Engineer: The target is a phosphopantetheine-binding protein from Streptomyces: MTQESATEASLTHQTLEVLLRIHREVLDTEQVRGADNFFDRGGNSLLGIQVTRRIRSEFGVRVPAKAVFAAASLQDLAAVVAAARVEGARP

The starting nanobody, numbered sequentially, is: EVQLVESGGGLVQAGGSLRLFCAASGFTVSSYSIAWLRQAPGKRREWVALITSSGSIFYADSVKDRFTISRDNAKNTVSLQMNSLKPEDTAIYFCARIDGALFDLWGQGTQVTVSS

In silico complex, binder last:
């Protein structure tokens, strides 16, 4: 009867979990958390472009590399991805 | 009770300016990411501007350099200053709260109409 809350929580967790996995793979380290900054974990311009390609592959949305660079944390980037997914959602 | 209420919409000539306000009740606006989105007739809803809980700000390319999002923690509001308005900016504008990666609270929307 009340599956809505569990579904929303699952989608929230899934999005951040996918973003964490992308960063860990691209940056080649398991030491990436939601509060971390991309550059503090070893990011650079080339790796940022790879992150945006992975985001497009995983979520079907375009997020410019500058958003990866400008986000204070992966949690901030998750908000950008959420916004972009609204635009890309099919009716 | 938790809500967002938009205001400041209206009719404006192309090239003009308009300021929208999003007032939050029942929660502290700075604890969440807040976005402005818009939906024009016959078009998909699109995001416009975003301010995160940490204070990071992002804009869609279509409004960059023309729109400015800001947060007033004392008034518990987020606002959108819209300059150099174009007819294609005509839409219903919504503010929405993001918790995690989900939009979990929406305002009712305010109409902005830009005449040529």
């Amino acid at each position: 009867m009340t599956q809505e809350s569990a579904t929303e929580a699952s989608l929230t967790h899934q999005t951040l979990e996918v973003l964490l996995r992308i960063h860990r793979e691209v940056l080649d380290t398991e030491q990436v958390r939601g509060a971390d900054n991309f550059f503090d974990r070893g990011g650079n311009s080339l790796l940022g472009i790879q992150v945006t390609r992975r985001i497009r592959s995983e979520f079907g949305v375009r997020v410019p590399a500058k958003a990866v660079f400008a986000a204070a944390s992966l949690q901030d980037l998750a908000a950008v991805v959420a916004a972009a997914r609204v635009e890309g959602a099919r009716p | 009770e938790v809500q967002l209420v938009e205001s400041g919409g209206g009719l404006v000539q192309a090239g003009g300016s308009l300021r929208l306000f999003c007032a939050a009740s029942g929660f502290t606006v700075s604890s969440y990411s807040i976005a402005w989105l818009r939906q024009a007739p016959g078009k998909r809803r699109e995001w416009v501007a975003l301010i995160t809980s940490s204070g990071s700000i992002f804009y869609a390319d279509s409004v960059k350099d023309r729109f400015t999002i800001s947060r007033d923690n004392a008034k518990n509001t987020v606002s959108l200053q819209m300059n150099s308005l174009k007819p294609e900016d005509t839409a219903i504008y919504f503010c929405a709260r993001i918790d995690g990666a989900l939009f979990d609270l929406w305002g009712q929307g305010t109409q902005v109409t830009v005449s040529s």

Analyst: All structures and binding outcomes here are predictions from a modeled interface, not measurements.

Engineer: The first trial is S33Q+L102Y. Binder S33 in CDR1 grazes target A79, and L102 in CDR3 rests against target E8, L11 and T12. What happens?

Analyst: Predicted binding is reduced, so the start remains the parent. The variant has no reliable placement on the target. Both side chains grow, so crowding is possible.

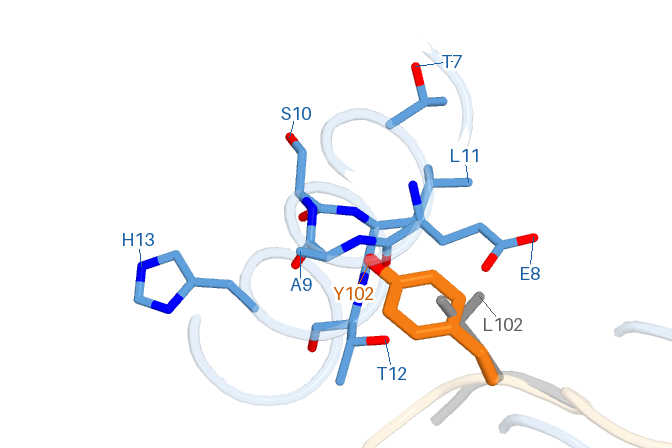
L102Y overlaid on the parent's pose near target E8, L11 and T12, with the old side chain gray, the new one orange and target residues blue. Only one of the repeated predictions is pictured each time, with dashes for its possible hydrogen bonds; the text follows the consensus of the predictions, so the two can differ.

Engineer: What about L50D+T52S in CDR2? L50 lies against target A79 and V80, while T52 touches and hydrogen-bonds to target D76.

Analyst: The predicted effect is negative, and the pose is uncertain. Aspartate would bring charge to a nonpolar patch, a likely cost, though serine's lack of a methyl may also matter.

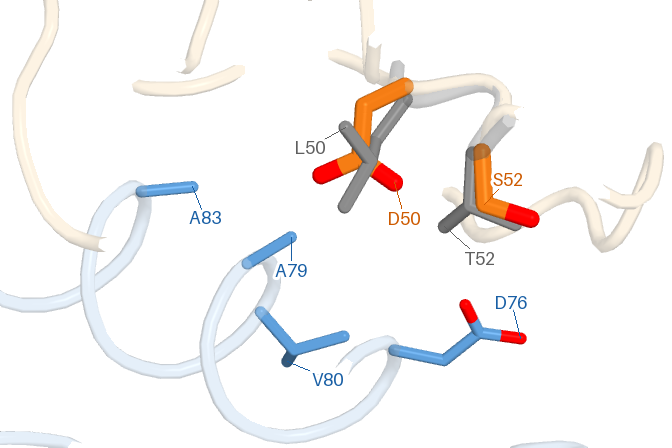
L50D+T52S overlaid on the parent's pose beside target D76, A79 and V80.

Engineer: And S33T+L102D, replacing the serine near target A79 and the leucine on target E8, L11 and T12?

Analyst: This is predicted to diminish binding, with no dependable pose. Aspartate might be repelled by target E8, but S33T could share the blame.

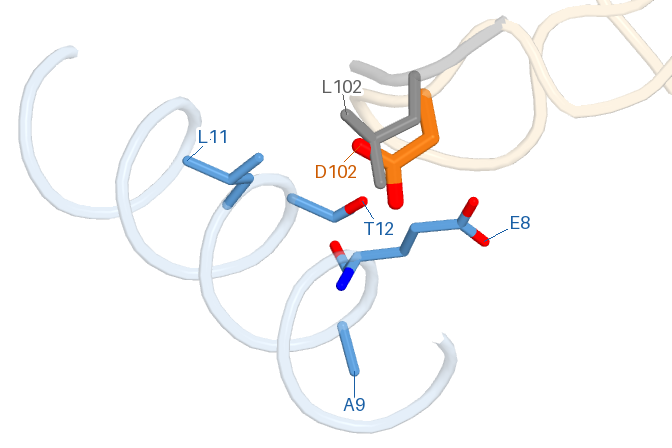
L102D overlaid on the parent's pose near target E8, L11 and T12.

Engineer: Next is F58W+D99Y+A101G. F58 in CDR2 covers target A67, A70, A71 and V80. In CDR3, D99 brushes target T12 and A101 touches target T15.

Analyst: Predicted binding is improved, and this becomes the parent. The pose shifts: W58 meets target K66, A67 and V80, and Y99 meets target Q75. The backbones of G100 and G101 hydrogen-bond to target Q75 and T15, respectively. Binder S53 replaces S56 in bonding to target D76, and binder K64 leaves the like-charged target K66. Glycine may let CDR3 settle closer, but no swap can be credited alone.

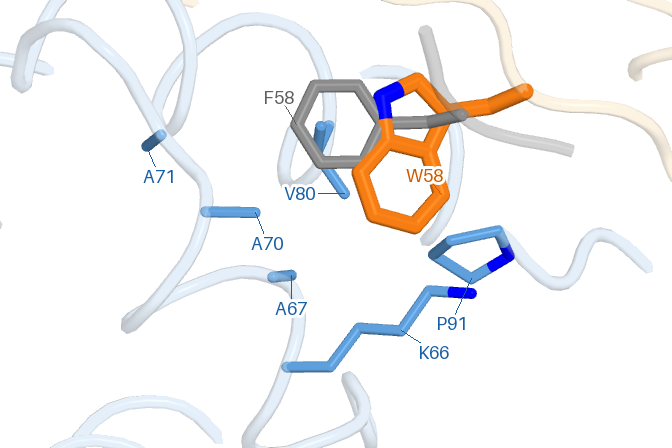
F58W among target K66, A67, A70, A71 and V80.

Engineer: How does I57K+L102S fare? I57 in CDR2 has no lasting target contact, and L102 now touches only target T12.

Analyst: The pair is predicted to stabilize the complex and joins the parent. S102 stays against target T12 and hydrogen-bonds to its backbone, so a small hydroxyl may suit this edge. K57 finds no steady partner, leaving its contribution unclear.

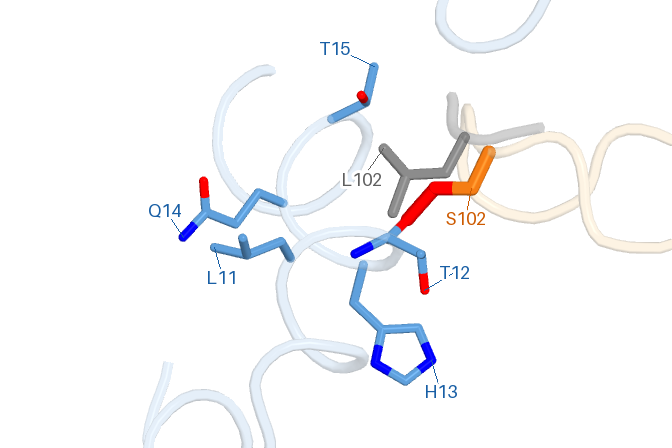
L102S beside target L11 through T15.

Engineer: Consider S54T+Y99K+G100N. S54 in CDR2 hydrogen-bonds to target D76, and Y99 now only skims target Q75. G100's backbone bonds to Q75 and to the backbone of target L16.

Analyst: Predicted binding is essentially unchanged, so the parent stays. T54 keeps the D76 bond and adds contact with target A72. N100 still bonds to L16 and Q75, while K99 has no regular partner. Preserving those hydrogen bonds may explain the tolerance.

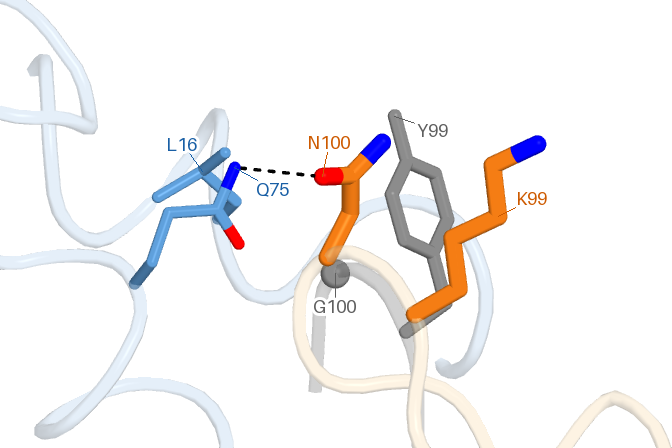
G100N and Y99K with target L16 and Q75.

Engineer: What about S54T+F103S? S54 bonds to target D76, and F103 in CDR3 sits on target A82 and V86.

Analyst: Predicted binding drops sharply, and no convincing pose emerges. Since S54T is tolerated in the previous combination, F103S is the likelier cause: serine cannot cover a nonpolar helix face as a phenyl ring does.

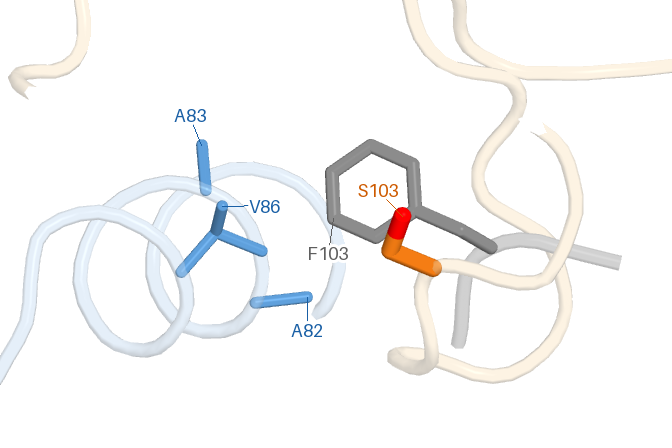
F103S beside target A82, A83 and V86.

Engineer: Then W58E+G100S+G101L. W58 covers target K66, A67 and V80, and G100 bonds to target L16 and Q75. G101 lightly touches target T12, T15, A78, A79 and A82.

Analyst: The predicted effect is strongly negative, with the pose unresolved. Glutamate gives up a broad aromatic surface, and leucine may crowd the loop's close approach.

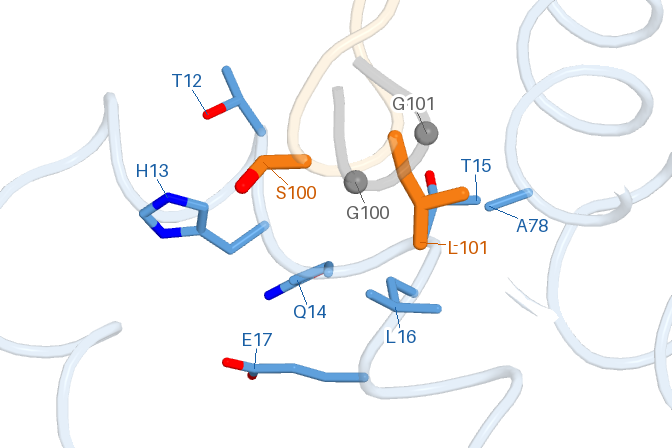
G101L and G100S overlaid on the parent's pose near target T12, T15, L16 and A78.

Engineer: What does L50G+T52Y+S53Y do in CDR2? L50 contacts target A79 and V80, and both T52 and S53 hydrogen-bond to target D76.

Analyst: It is predicted to destabilize the complex severely, and the binder has no clear placement. Glycine removes the nonpolar contact, and tyrosines probably hold their hydroxyls too far out to bond to D76.

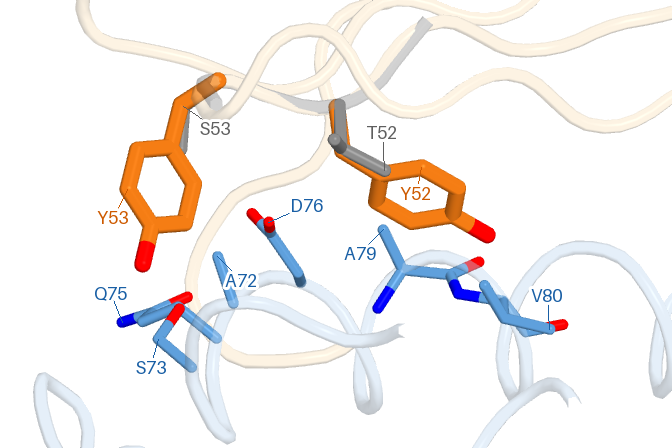
T52Y and S53Y overlaid on the parent's pose around target Q75, D76 and A79.

Engineer: Take I98P+G100S+S102L in CDR3. I98 leans on target A79 and A82, G100 bonds to target L16 and Q75, and S102 bonds to target T12's backbone.

Analyst: Predicted binding is greatly reduced, without a trustworthy pose. Proline could distort the loop, and leucine lacks serine's hydrogen-bonding hydroxyl, but their effects cannot be separated.

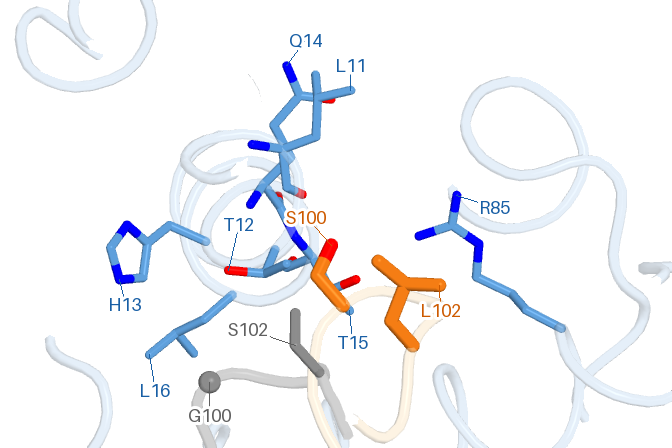
G100S and S102L overlaid on the parent's pose near target T12, T15 and L16.

Engineer: And L50N+F103V? L50 covers target A79 and V80, and F103 covers target A82 and V86.

Analyst: These swaps are predicted to diminish binding substantially, leaving the pose in doubt. Asparagine is polar and valine is short, so both contacts along this helix probably suffer.

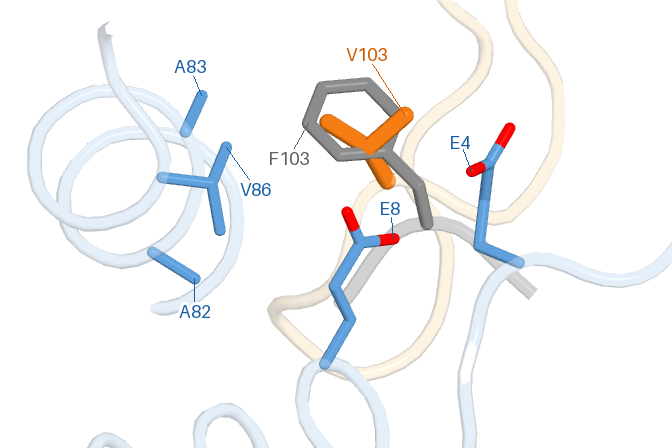
F103V with target A82, A83 and V86.

Engineer: How about S54Q+F103W, changing the serine bonded to target D76 and the ring on target A82 and V86?

Analyst: There is a large predicted loss of binding and no settled pose. Tryptophan may be too bulky despite being aromatic, or glutamine too long for the turn beside D76.

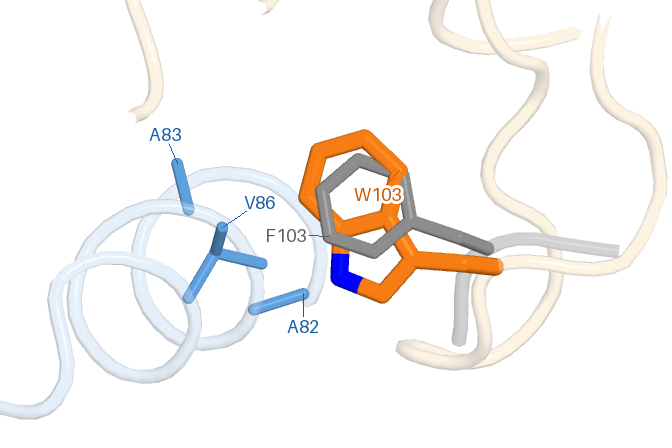
F103W next to target A82, A83 and V86.

Engineer: Now S53T+G101L. S53 hydrogen-bonds to target D76, and G101 lies lightly against target T12, T15, A78, A79 and A82.

Analyst: Predicted binding is reduced. L101 reaches target T15, L19, F59, A78 and V81, and its backbone bonds to target R85. However, T53 only grazes D76, and binder G100 and S102 lose their hydrogen bonds to the target. The added nonpolar contact apparently fails to repay those losses.

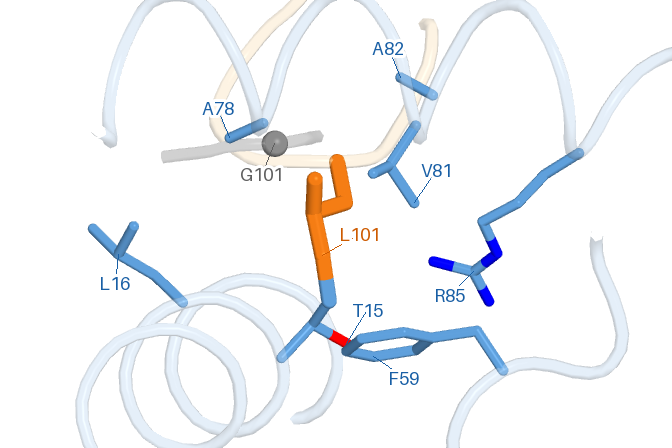
G101L among target T15, F59, A78, V81 and R85.

Engineer: What comes of S54G+D104N? S54 bonds to target D76, while D104 in CDR3 has no consistent target contact.

Analyst: The pair is predicted to boost binding greatly and becomes the new parent. G54 bonds to D76 through its backbone, and S53 adds a backbone bond too. Glycine may help the turn direct its amides toward the carboxylate. N104 has no steady contact, but removing a negative charge could also contribute.

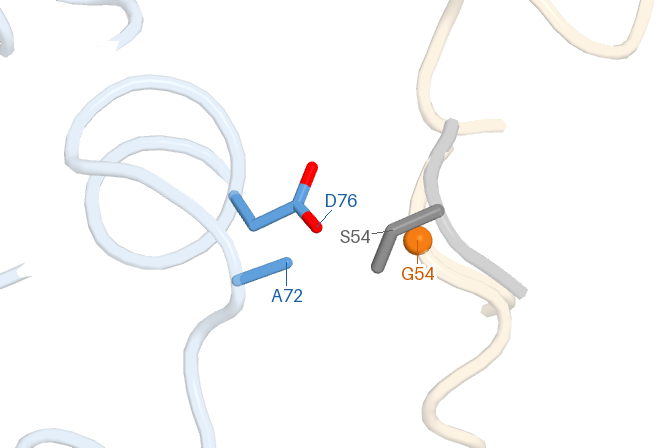
S54G beside target A72 and D76.

Engineer: Next, L50Y+F103V. L50 meets target A79 and V80, and F103 meets target A82 and V86.

Analyst: Predicted binding falls steeply, with no credible pose. Both trials containing F103V fare this way, suggesting valine is inadequate, though each also replaces L50 and tyrosine may crowd that spot.

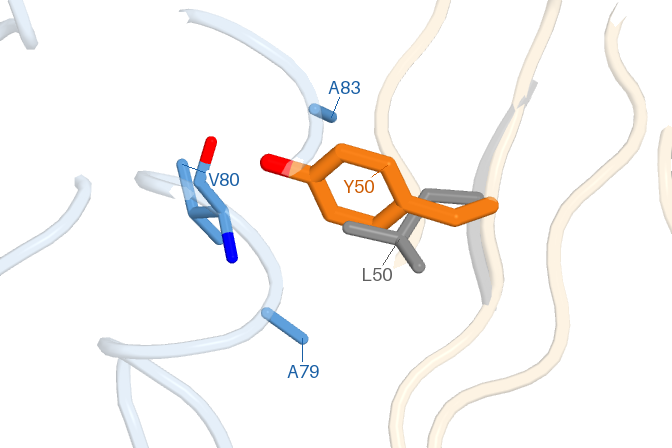
L50Y overlaid on the parent's pose by target A79, V80 and A83.

Engineer: What about W58F+F103R? W58 spans target K66, A67 and V80, and F103 rests on target A82 and V86.

Analyst: The predicted effect is heavily negative, and the placement is unreliable. The start holds a pose with F58, so arginine's charge on a nonpolar patch is the stronger suspect, although the smaller ring may cost something too.

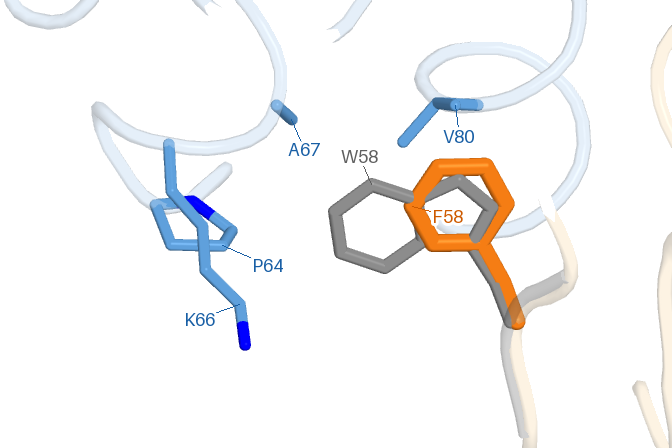
W58F overlaid on the parent's pose near target K66, A67 and V80.

Engineer: And L50F+T52I? L50 touches target A79 and V80, and T52 hydrogen-bonds to target D76.

Analyst: The complex is predicted to be much less stable, with no well-defined pose. Isoleucine has no hydroxyl to offer D76, and phenylalanine may not fit leucine's space.

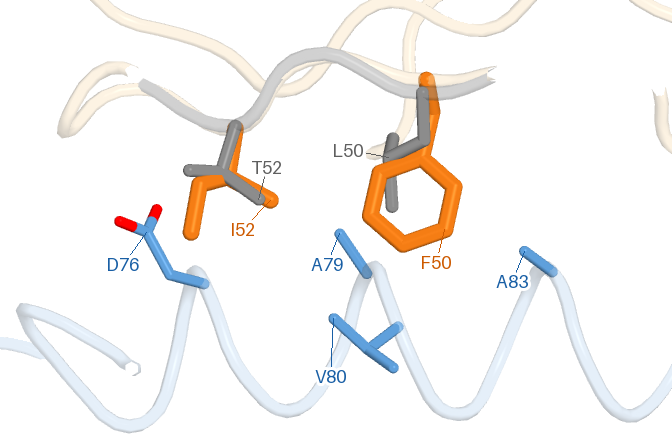
L50F+T52I overlaid on the parent's pose beside target D76, A79 and V80.

Engineer: How does I98V+F103I do? I98 contacts target A79, and F103 contacts target A82 and V86.

Analyst: Predicted binding is far weaker. V98 still touches A79, but I103 leaves A82 and V86 and merely brushes target T12. Binder W58 also loses target K66 and V80. The ring may help seat the whole binder, though I98V's part is not isolated.

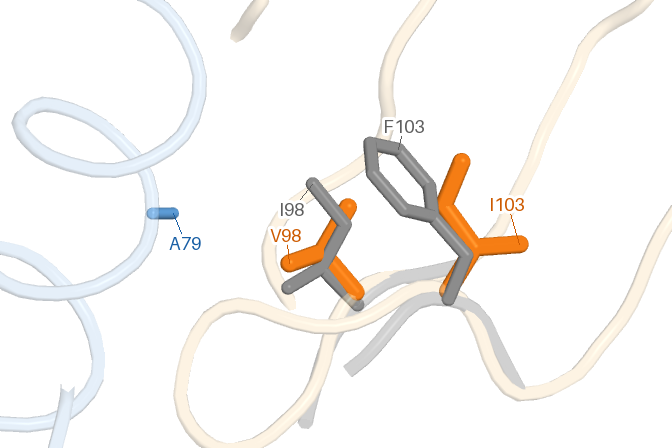
F103I and I98V with target A79, the parent overlaid on the new pose.

Engineer: Which design is best overall?

Analyst: The one carrying S54G+I57K+F58W+D99Y+A101G+L102S+D104N. Its predicted binding is far better than the start's, with moderate confidence in the interface. Its sequence is: EVQLVESGGGLVQAGGSLRLFCAASGFTVSSYSIAWLRQAPGKRREWVALITSGGSKWYADSVKDRFTISRDNAKNTVSLQMNSLKPEDTAIYFCARIYGGSFNLWGQGTQVTVSS

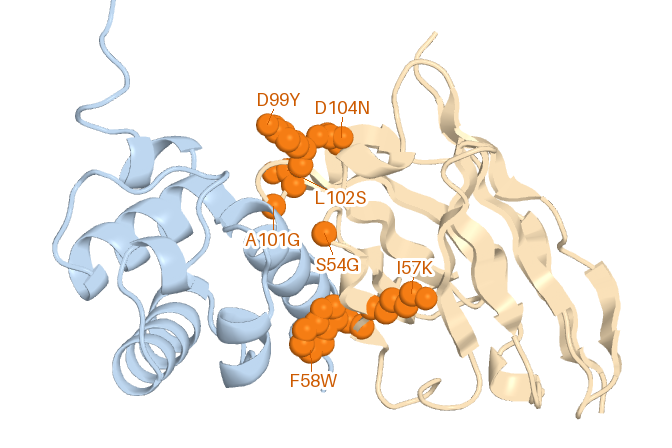
The final complex, with the target pale blue, the binder pale orange and side chains that differ from the start as orange spheres.

Engineer: What does this target want from a binder?

Analyst: The predictions favor nonpolar cover along the target helix from A79 to V86, supplied by binder L50, I98 and F103 plus framework L37 and W47. W58 extends that cover to target K66 and A67. Target D76 suits compact hydrogen-bond donors: the hydroxyls of T52 and S53 and the backbone of S53 and G54. In CDR3, the models favor glycine at 101 and a backbone at 100 and 101 that can bond to target T15, L16 and Q75. Serine is favored at 102, although its bond to target T12 is not evident in the final model.

The predictions argue against charge on the nonpolar patches, bulk at binder positions 52 to 54 or 101, and replacing L50 or F103. Every trial combines swaps, so these single-position preferences remain inferences.